# Fitting a nanobody to TusB

How does a binder grip a surface where oily side chains lie among acidic ones? Burying hydrophobic groups is generally favorable, but a carboxylate or backbone group that loses its water needs a new partner. This site on TusB, a protein from Vibrionaceae, presents all three across its helices, a strand and loops.

Our target sequence: MLHIVKSLNKLDLALQYRLNGDDILLVESATYAGNPKYYRHALLKRVLDNVFLLEEDVIARGILNLISDHISLISFDDFVELTAKHAQSISW

Our starting nanobody: EVQLVESGGGLVQAGGSLGLSCSASGLTAPFRLMGWYRQAPGKQREFVARISIFGSTDYADTVKGRFTISRDNAKNTVYLQMNSLKPEDTAVYYCSSSYSVYSEYWGQGTLVTVSS

This is the structural model for those sequences.
Amino acid sequence: MLHIVKSLNKLDLALQYRLNGDDILLVESATYAGNPKYYRHALLKRVLDNVFLLEEDVIARGILNLISDHISLISFDDFVELTAKHAQSISW
Amino acid sequence: EVQLVESGGGLVQAGGSLGLSCSASGLTAPFRLMGWYRQAPGKQREFVARISIFGSTDYADTVKGRFTISRDNAKNTVYLQMNSLKPEDTAVYYCSSSYSVYSEYWGQGTLVTVSS
Repeated sequence: MLHIVKSLNKLDLALQYRLNGDDILLVESATYAGNPKYYRHALLKRVLDNVFLLEEDVIARGILNLISDHISLISFDDFVELTAKHAQSISW
Repeated sequence: EVQLVESGGGLVQAGGSLGLSCSASGLTAPFRLMGWYRQAPGKQREFVARISIFGSTDYADTVKGRFTISRDNAKNTVYLQMNSLKPEDTAVYYCSSSYSVYSEYWGQGTLVTVSS
């Protein structure tokens, strides 16, 4: 399953519902979770292989230089590929 | 500091095969995009192949069906399997990687010589 997280306040809940093999895509304001200064950034550490930031949203929000280099950035084209990888998606 | 190191270049006869690899260091996250370019003497550097973080591939028309790109995200390593090599494939092969649209890294290159 793909979890598309749109807001920071839903990240904790999305992580609780995540099963092994689920991917998490952070979009919109949730992209701020990629900043190590975000107080709950450490929640991502055990799922780093499955967490992605939409680069277009990171750039549009002007935060690219704040994002941890431990977290993968993906494009819209990659997003299409990621959605095709999973049978279902859920938005948060 | 991000560093890309190519290996596997050498001399091979036409019709032969050769595998290249490129290891990236200095980042822990997988690169968004990894690829191969080549430059023959007296020519501009040209695109050969690229592969996305999820495995989607793109090839130059001149190498389709003969070359295969792959990657291992856990090792931040990209590979190029070159089959049915031709003298026209002789070039210095460069690994490239992109973490973001504004960050592009290049290796120093590995020479591939295809003799007739």

Every structure and outcome here is computed rather than measured. Each step makes one mutation in the template, the best design so far. Numbering is sequential along each chain and follows no antibody scheme.

## p.Leu27Arg

We begin in CDR1 with p.Leu27Arg, which is predicted to be beneficial. Like leucine, arginine rests against target Asp69, but it also hydrogen-bonds to the backbone of target Ile71. Binder Ala29 and Pro30 gain contacts with target Ser72, while binder Arg32 and Tyr99 give some up. The new polar contacts plausibly outweigh those losses, and Arg27 enters the template.

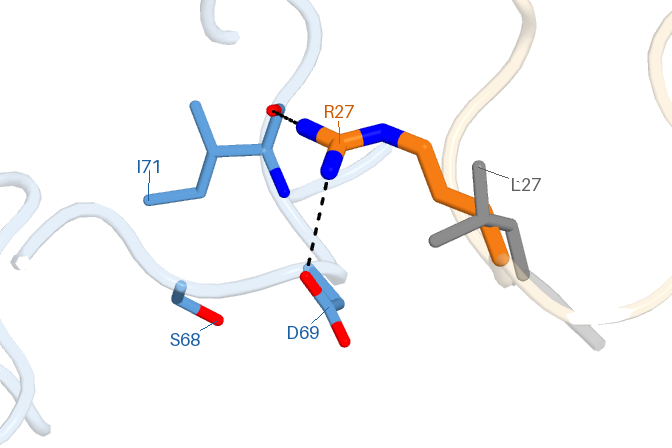
Here is p.Leu27Arg, with the old side chain gray, the new one orange, and target Ser68, Asp69 and Ile71 blue. Here and below, any dashes link polar atoms that lie close in one sampled model; the text follows the consensus of the predictions, so the two can differ.

## p.Phe54Tyr

In CDR2, p.Phe54Tyr ranks far worse, so phenylalanine stays. Its ring nestles among target Phe52, Ile74, Asp78, Glu81 and Leu82. An added hydroxyl may be hard to accommodate there, but the variant cannot be placed reliably, so that remains a guess.

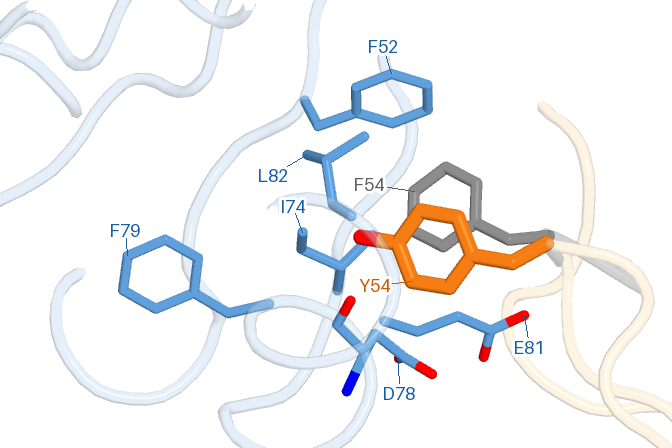
The p.Phe54Tyr variant is laid onto the template's pose beside target Phe52, Ile74, Asp78, Phe79, Glu81 and Leu82.

## p.Ser100Lys

The CDR3 mutation p.Ser100Lys is predicted to be deleterious. Serine lies against target Leu64, whereas lysine only grazes target Glu55. Binder Tyr102 also loses target Ile59, and binder Pro30 its hydrogen bond, suggesting a wider disturbance. We keep serine.

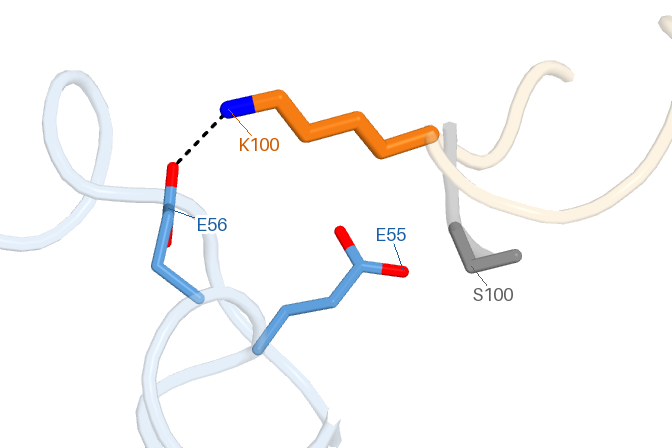
For p.Ser100Lys, the old binder is laid onto the new pose near target Glu55 and Glu56.

## p.Gly55Leu

Back in CDR2, p.Gly55Leu is predicted to be neutral. Glycine only brushes target Glu81, and leucine finds no lasting partner. A hydrogen bond gained by binder Arg32 may offset one lost by binder Ser56. The template is unchanged.

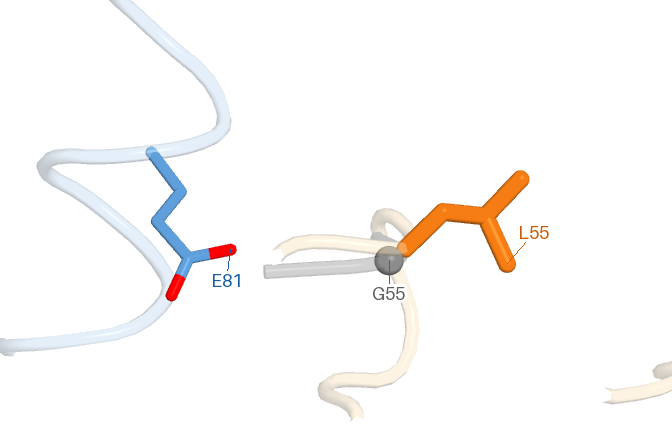
We see p.Gly55Leu beside target Glu81.

## p.Arg32Lys

With p.Arg32Lys in CDR1, the design ranks better. Lysine preserves the salt bridge to target Glu55 and adds packing against that residue and target Leu73 and Ile74. Its slimmer tip probably lets the chain settle against the hydrophobic surface while still pairing the charge. We carry Lys32 forward.

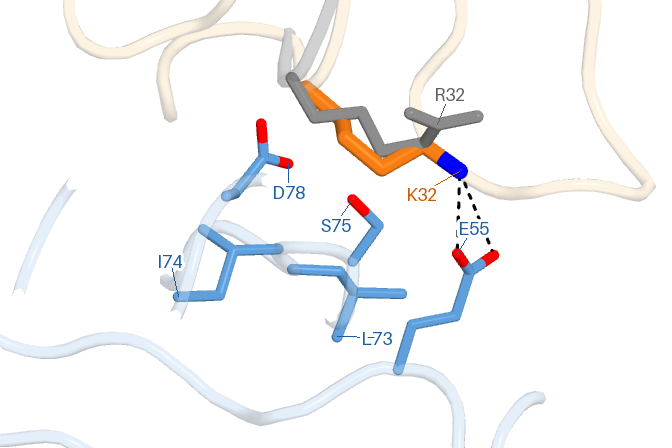
Target Glu55, Leu73, Ile74, Ser75 and Asp78 are drawn around p.Arg32Lys.

## p.Ile53Val

The CDR2 mutation p.Ile53Val is predicted to be strongly deleterious and is dropped. Isoleucine presses against target Phe52 and Ile74, while valine scarcely reaches the latter. Removing a single carbon seems enough to leave this hydrophobic patch poorly covered.

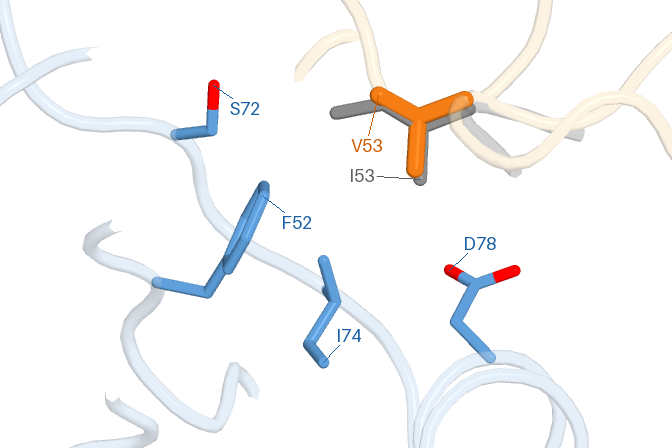
This view shows p.Ile53Val with target Phe52, Ser72, Ile74 and Asp78.

## p.Ser52Gly

Next door, p.Ser52Gly ranks about the same. Serine's hydrogen bond to target Glu81 disappears and glycine offers no replacement, so that bond apparently contributes little on balance. The template retains serine.

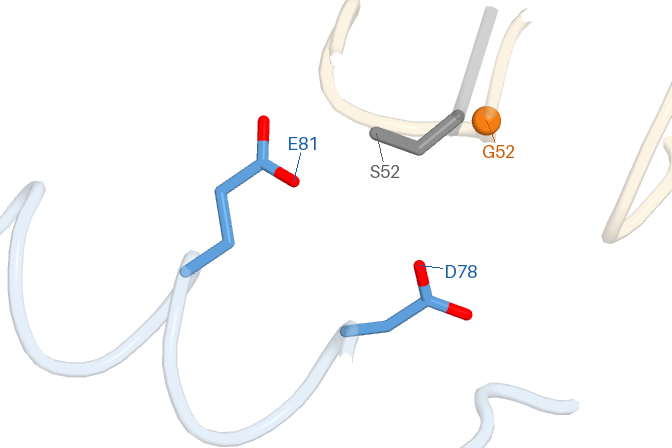
Target Asp78 and Glu81 accompany p.Ser52Gly.

## p.Phe54Trp

With p.Phe54Trp, the design ranks far worse. Phenylalanine's seat among target Phe52, Ile74 and Leu82 may be too small for a double ring, although the variant yields no trustworthy placement to inspect. We keep Phe54.

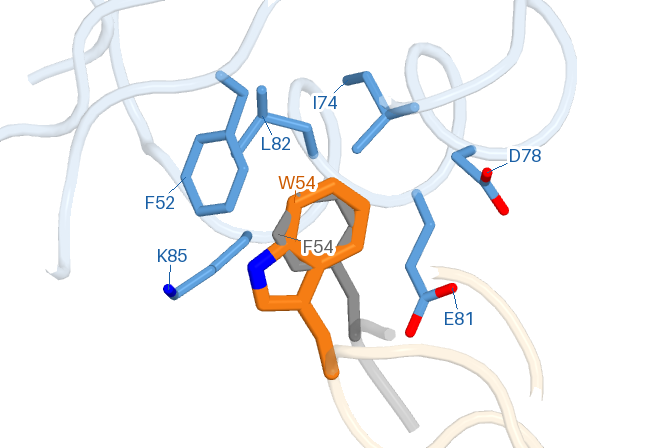
Here p.Phe54Trp appears with target Phe52, Ile74, Asp78, Glu81, Leu82 and Lys85.

## p.Tyr99Arg

In CDR3, p.Tyr99Arg is predicted to be beneficial and joins the template. Going into this step, tyrosine touches target Leu73 and hydrogen-bonds to the backbone of target Ile71. Arginine bonds to the backbone of target Ile67 instead, while binder Arg27, Thr28 and Ala29 lose contacts. These changes alone do not explain the gain, though positive charge may suit the acidic surroundings.

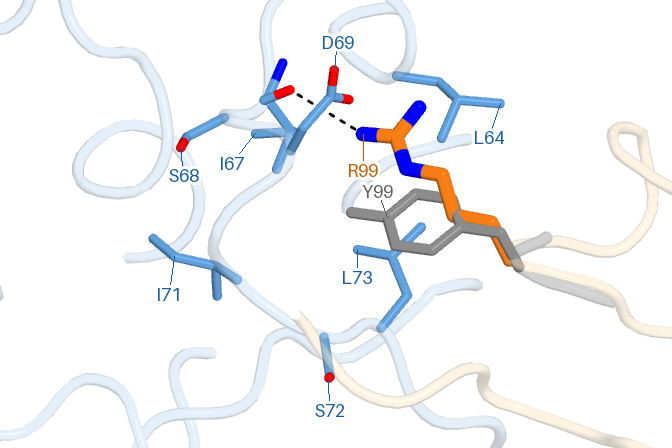
Around p.Tyr99Arg are target Leu64, Ile67, Ser68, Asp69, Ile71, Ser72 and Leu73.

## p.Ser103Asp

Further along CDR3, p.Ser103Asp is predicted to be neutral and is not kept. Serine has no stable partner, and aspartate merely skims target Leu64. Binder Arg27 gains a hydrogen bond as binder Arg99 trades one for packing, shifts that appear to cancel.

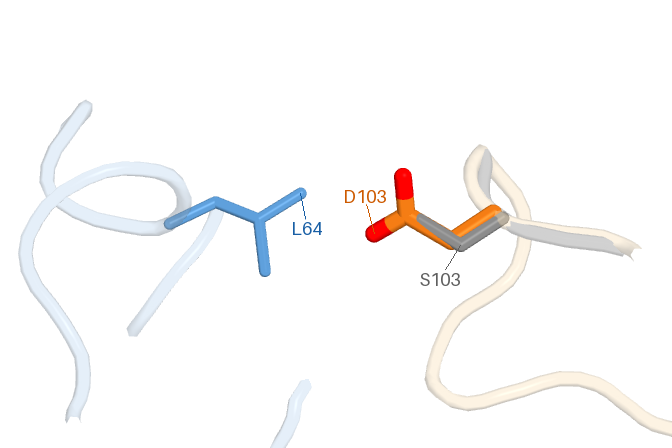
We see p.Ser103Asp alongside target Leu64.

## p.Ser56Asp

Returning to CDR2, we find that p.Ser56Asp ranks worse. Serine's backbone hydrogen-bonds to target Glu81, whereas aspartate brings a negative charge up against that carboxylate. Repulsion is the likely cost, and binder Tyr102 also loses target Leu64. Serine stays.

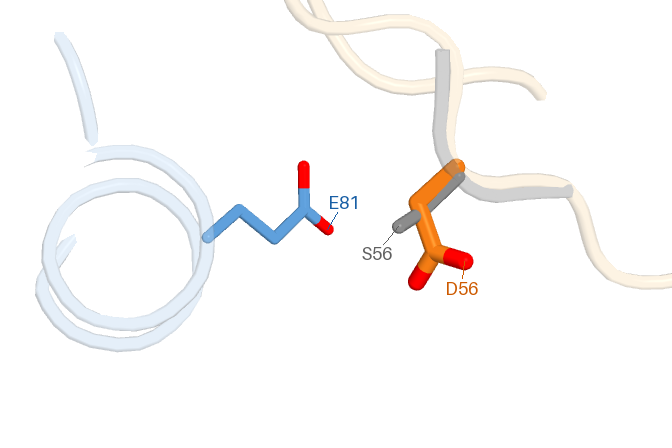
Target Glu81 is drawn with p.Ser56Asp.

## p.Phe54Leu

The prediction for p.Phe54Leu is deleterious, so the template stands. Leucine still meets target Asp78, Glu81 and Leu82 but misses target Phe52 and Ile74, and neighboring CDR2 contacts fall away. Together with tyrosine and tryptophan, this suggests a site that selects closely for phenylalanine's size and shape.

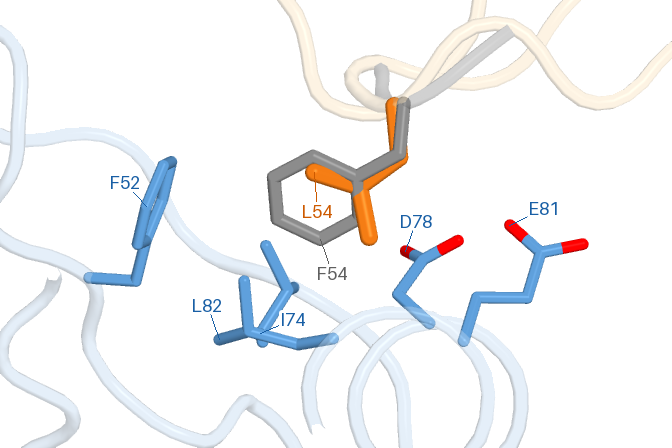
This close-up places p.Phe54Leu among target Phe52, Ile74, Asp78, Glu81 and Leu82.

## p.Ala29Gln

In CDR1, p.Ala29Gln ranks far worse and is discarded. Alanine tucks against target His70 and Ile71, while glutamine keeps only the histidine. The flanking binder residues, Thr28 and Pro30, lose their hydrogen bonds, as though the longer chain levers the loop away.

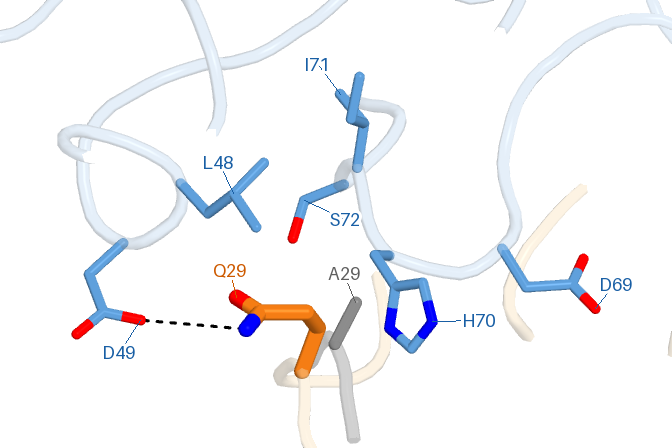
Target Leu48, Asp49, Asp69, His70, Ile71 and Ser72 frame p.Ala29Gln.

## p.Ser56Arg

The CDR2 mutation p.Ser56Arg leaves the ranking essentially unchanged. Arginine replaces serine's backbone hydrogen bond to target Glu81 with packing and a salt bridge. The exchange appears even, perhaps because pairing charges means stripping away their water. We retain serine.

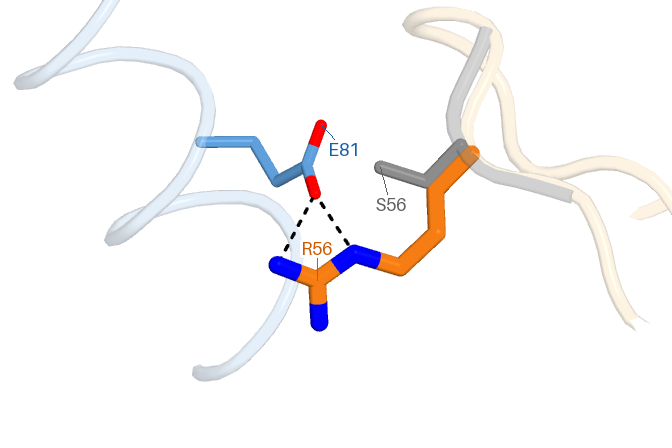
Here p.Ser56Arg is shown with target Glu81.

## p.Pro30Gln

In CDR1, p.Pro30Gln is predicted to be deleterious. Glutamine keeps the main-chain hydrogen bond to target Ser72 and adds one to the backbone of target Asp49. Among other shifts, however, binder Thr28 loses target His70 and binder Lys32 loses target Leu73. Proline's rigidity may help organize the loop, and it stays.

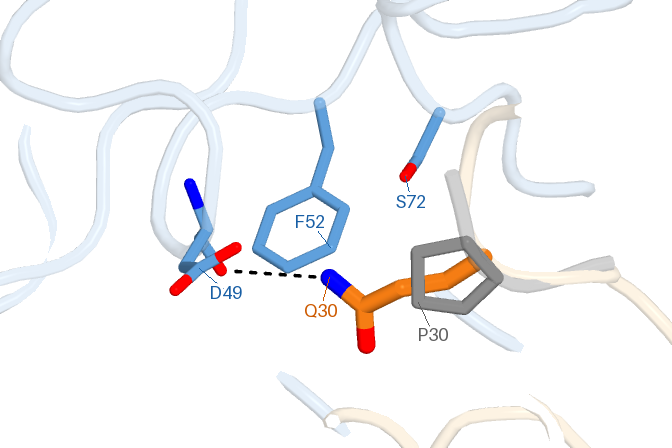
We view p.Pro30Gln with target Asp49, Phe52 and Ser72.

## p.Thr28Ile

In the same loop, p.Thr28Ile ranks about level with the template and is not adopted. Threonine's hydrogen bond to target His70 gives way to a glancing contact with target Asp69. Binder Ala29 gains a backbone-to-backbone bond with that aspartate, which may compensate.

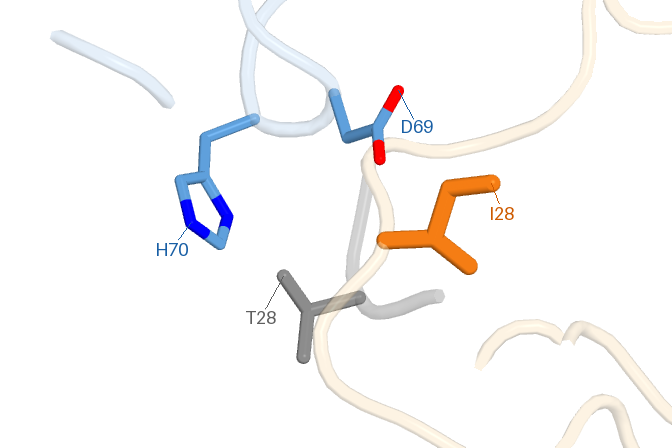
Target Asp69 and His70 appear beside p.Thr28Ile.

## p.Leu27Arg, p.Arg32Lys and p.Tyr99Arg together

The best design carries these three mutations and ranks far better than the start, with moderate confidence in its predicted interface.

Its sequence: EVQLVESGGGLVQAGGSLGLSCSASGRTAPFKLMGWYRQAPGKQREFVARISIFGSTDYADTVKGRFTISRDNAKNTVYLQMNSLKPEDTAVYYCSSSRSVYSEYWGQGTLVTVSS

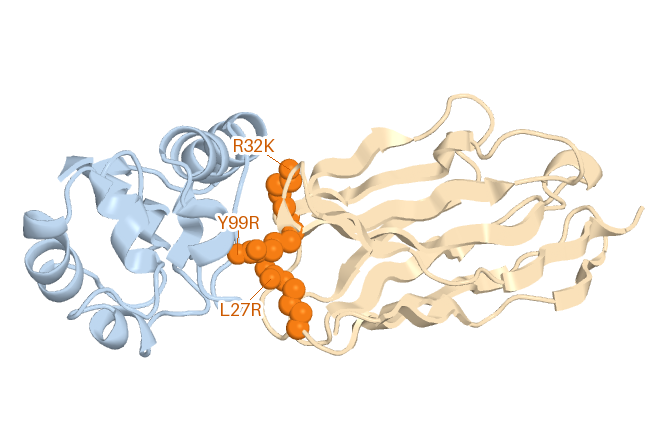
The whole complex shows the target in pale blue and the binder in pale orange, with the side chains from p.Leu27Arg, p.Arg32Lys and p.Tyr99Arg as orange spheres.

So what does TusB want? The predictions favor a closely fitted hydrophobic pair, binder Ile53 and Phe54, over target Phe52 and Ile74. They favor lysine at binder position 32, pairing with target Glu55, and arginines at 27 and 99, which in this design bond to the backbone of target Asp69 and Ile67, respectively. They also prefer the binder's compact Ala29, Pro30 and Ser100 to the longer replacements tried.

Binder positions 28, 52, 55 and 103 each tolerate the one substitution tested. What the predictions advise against is shortening Ile53, changing the size or shape of Phe54, crowding Ala29, and placing an acid at binder position 56, beside target Glu81.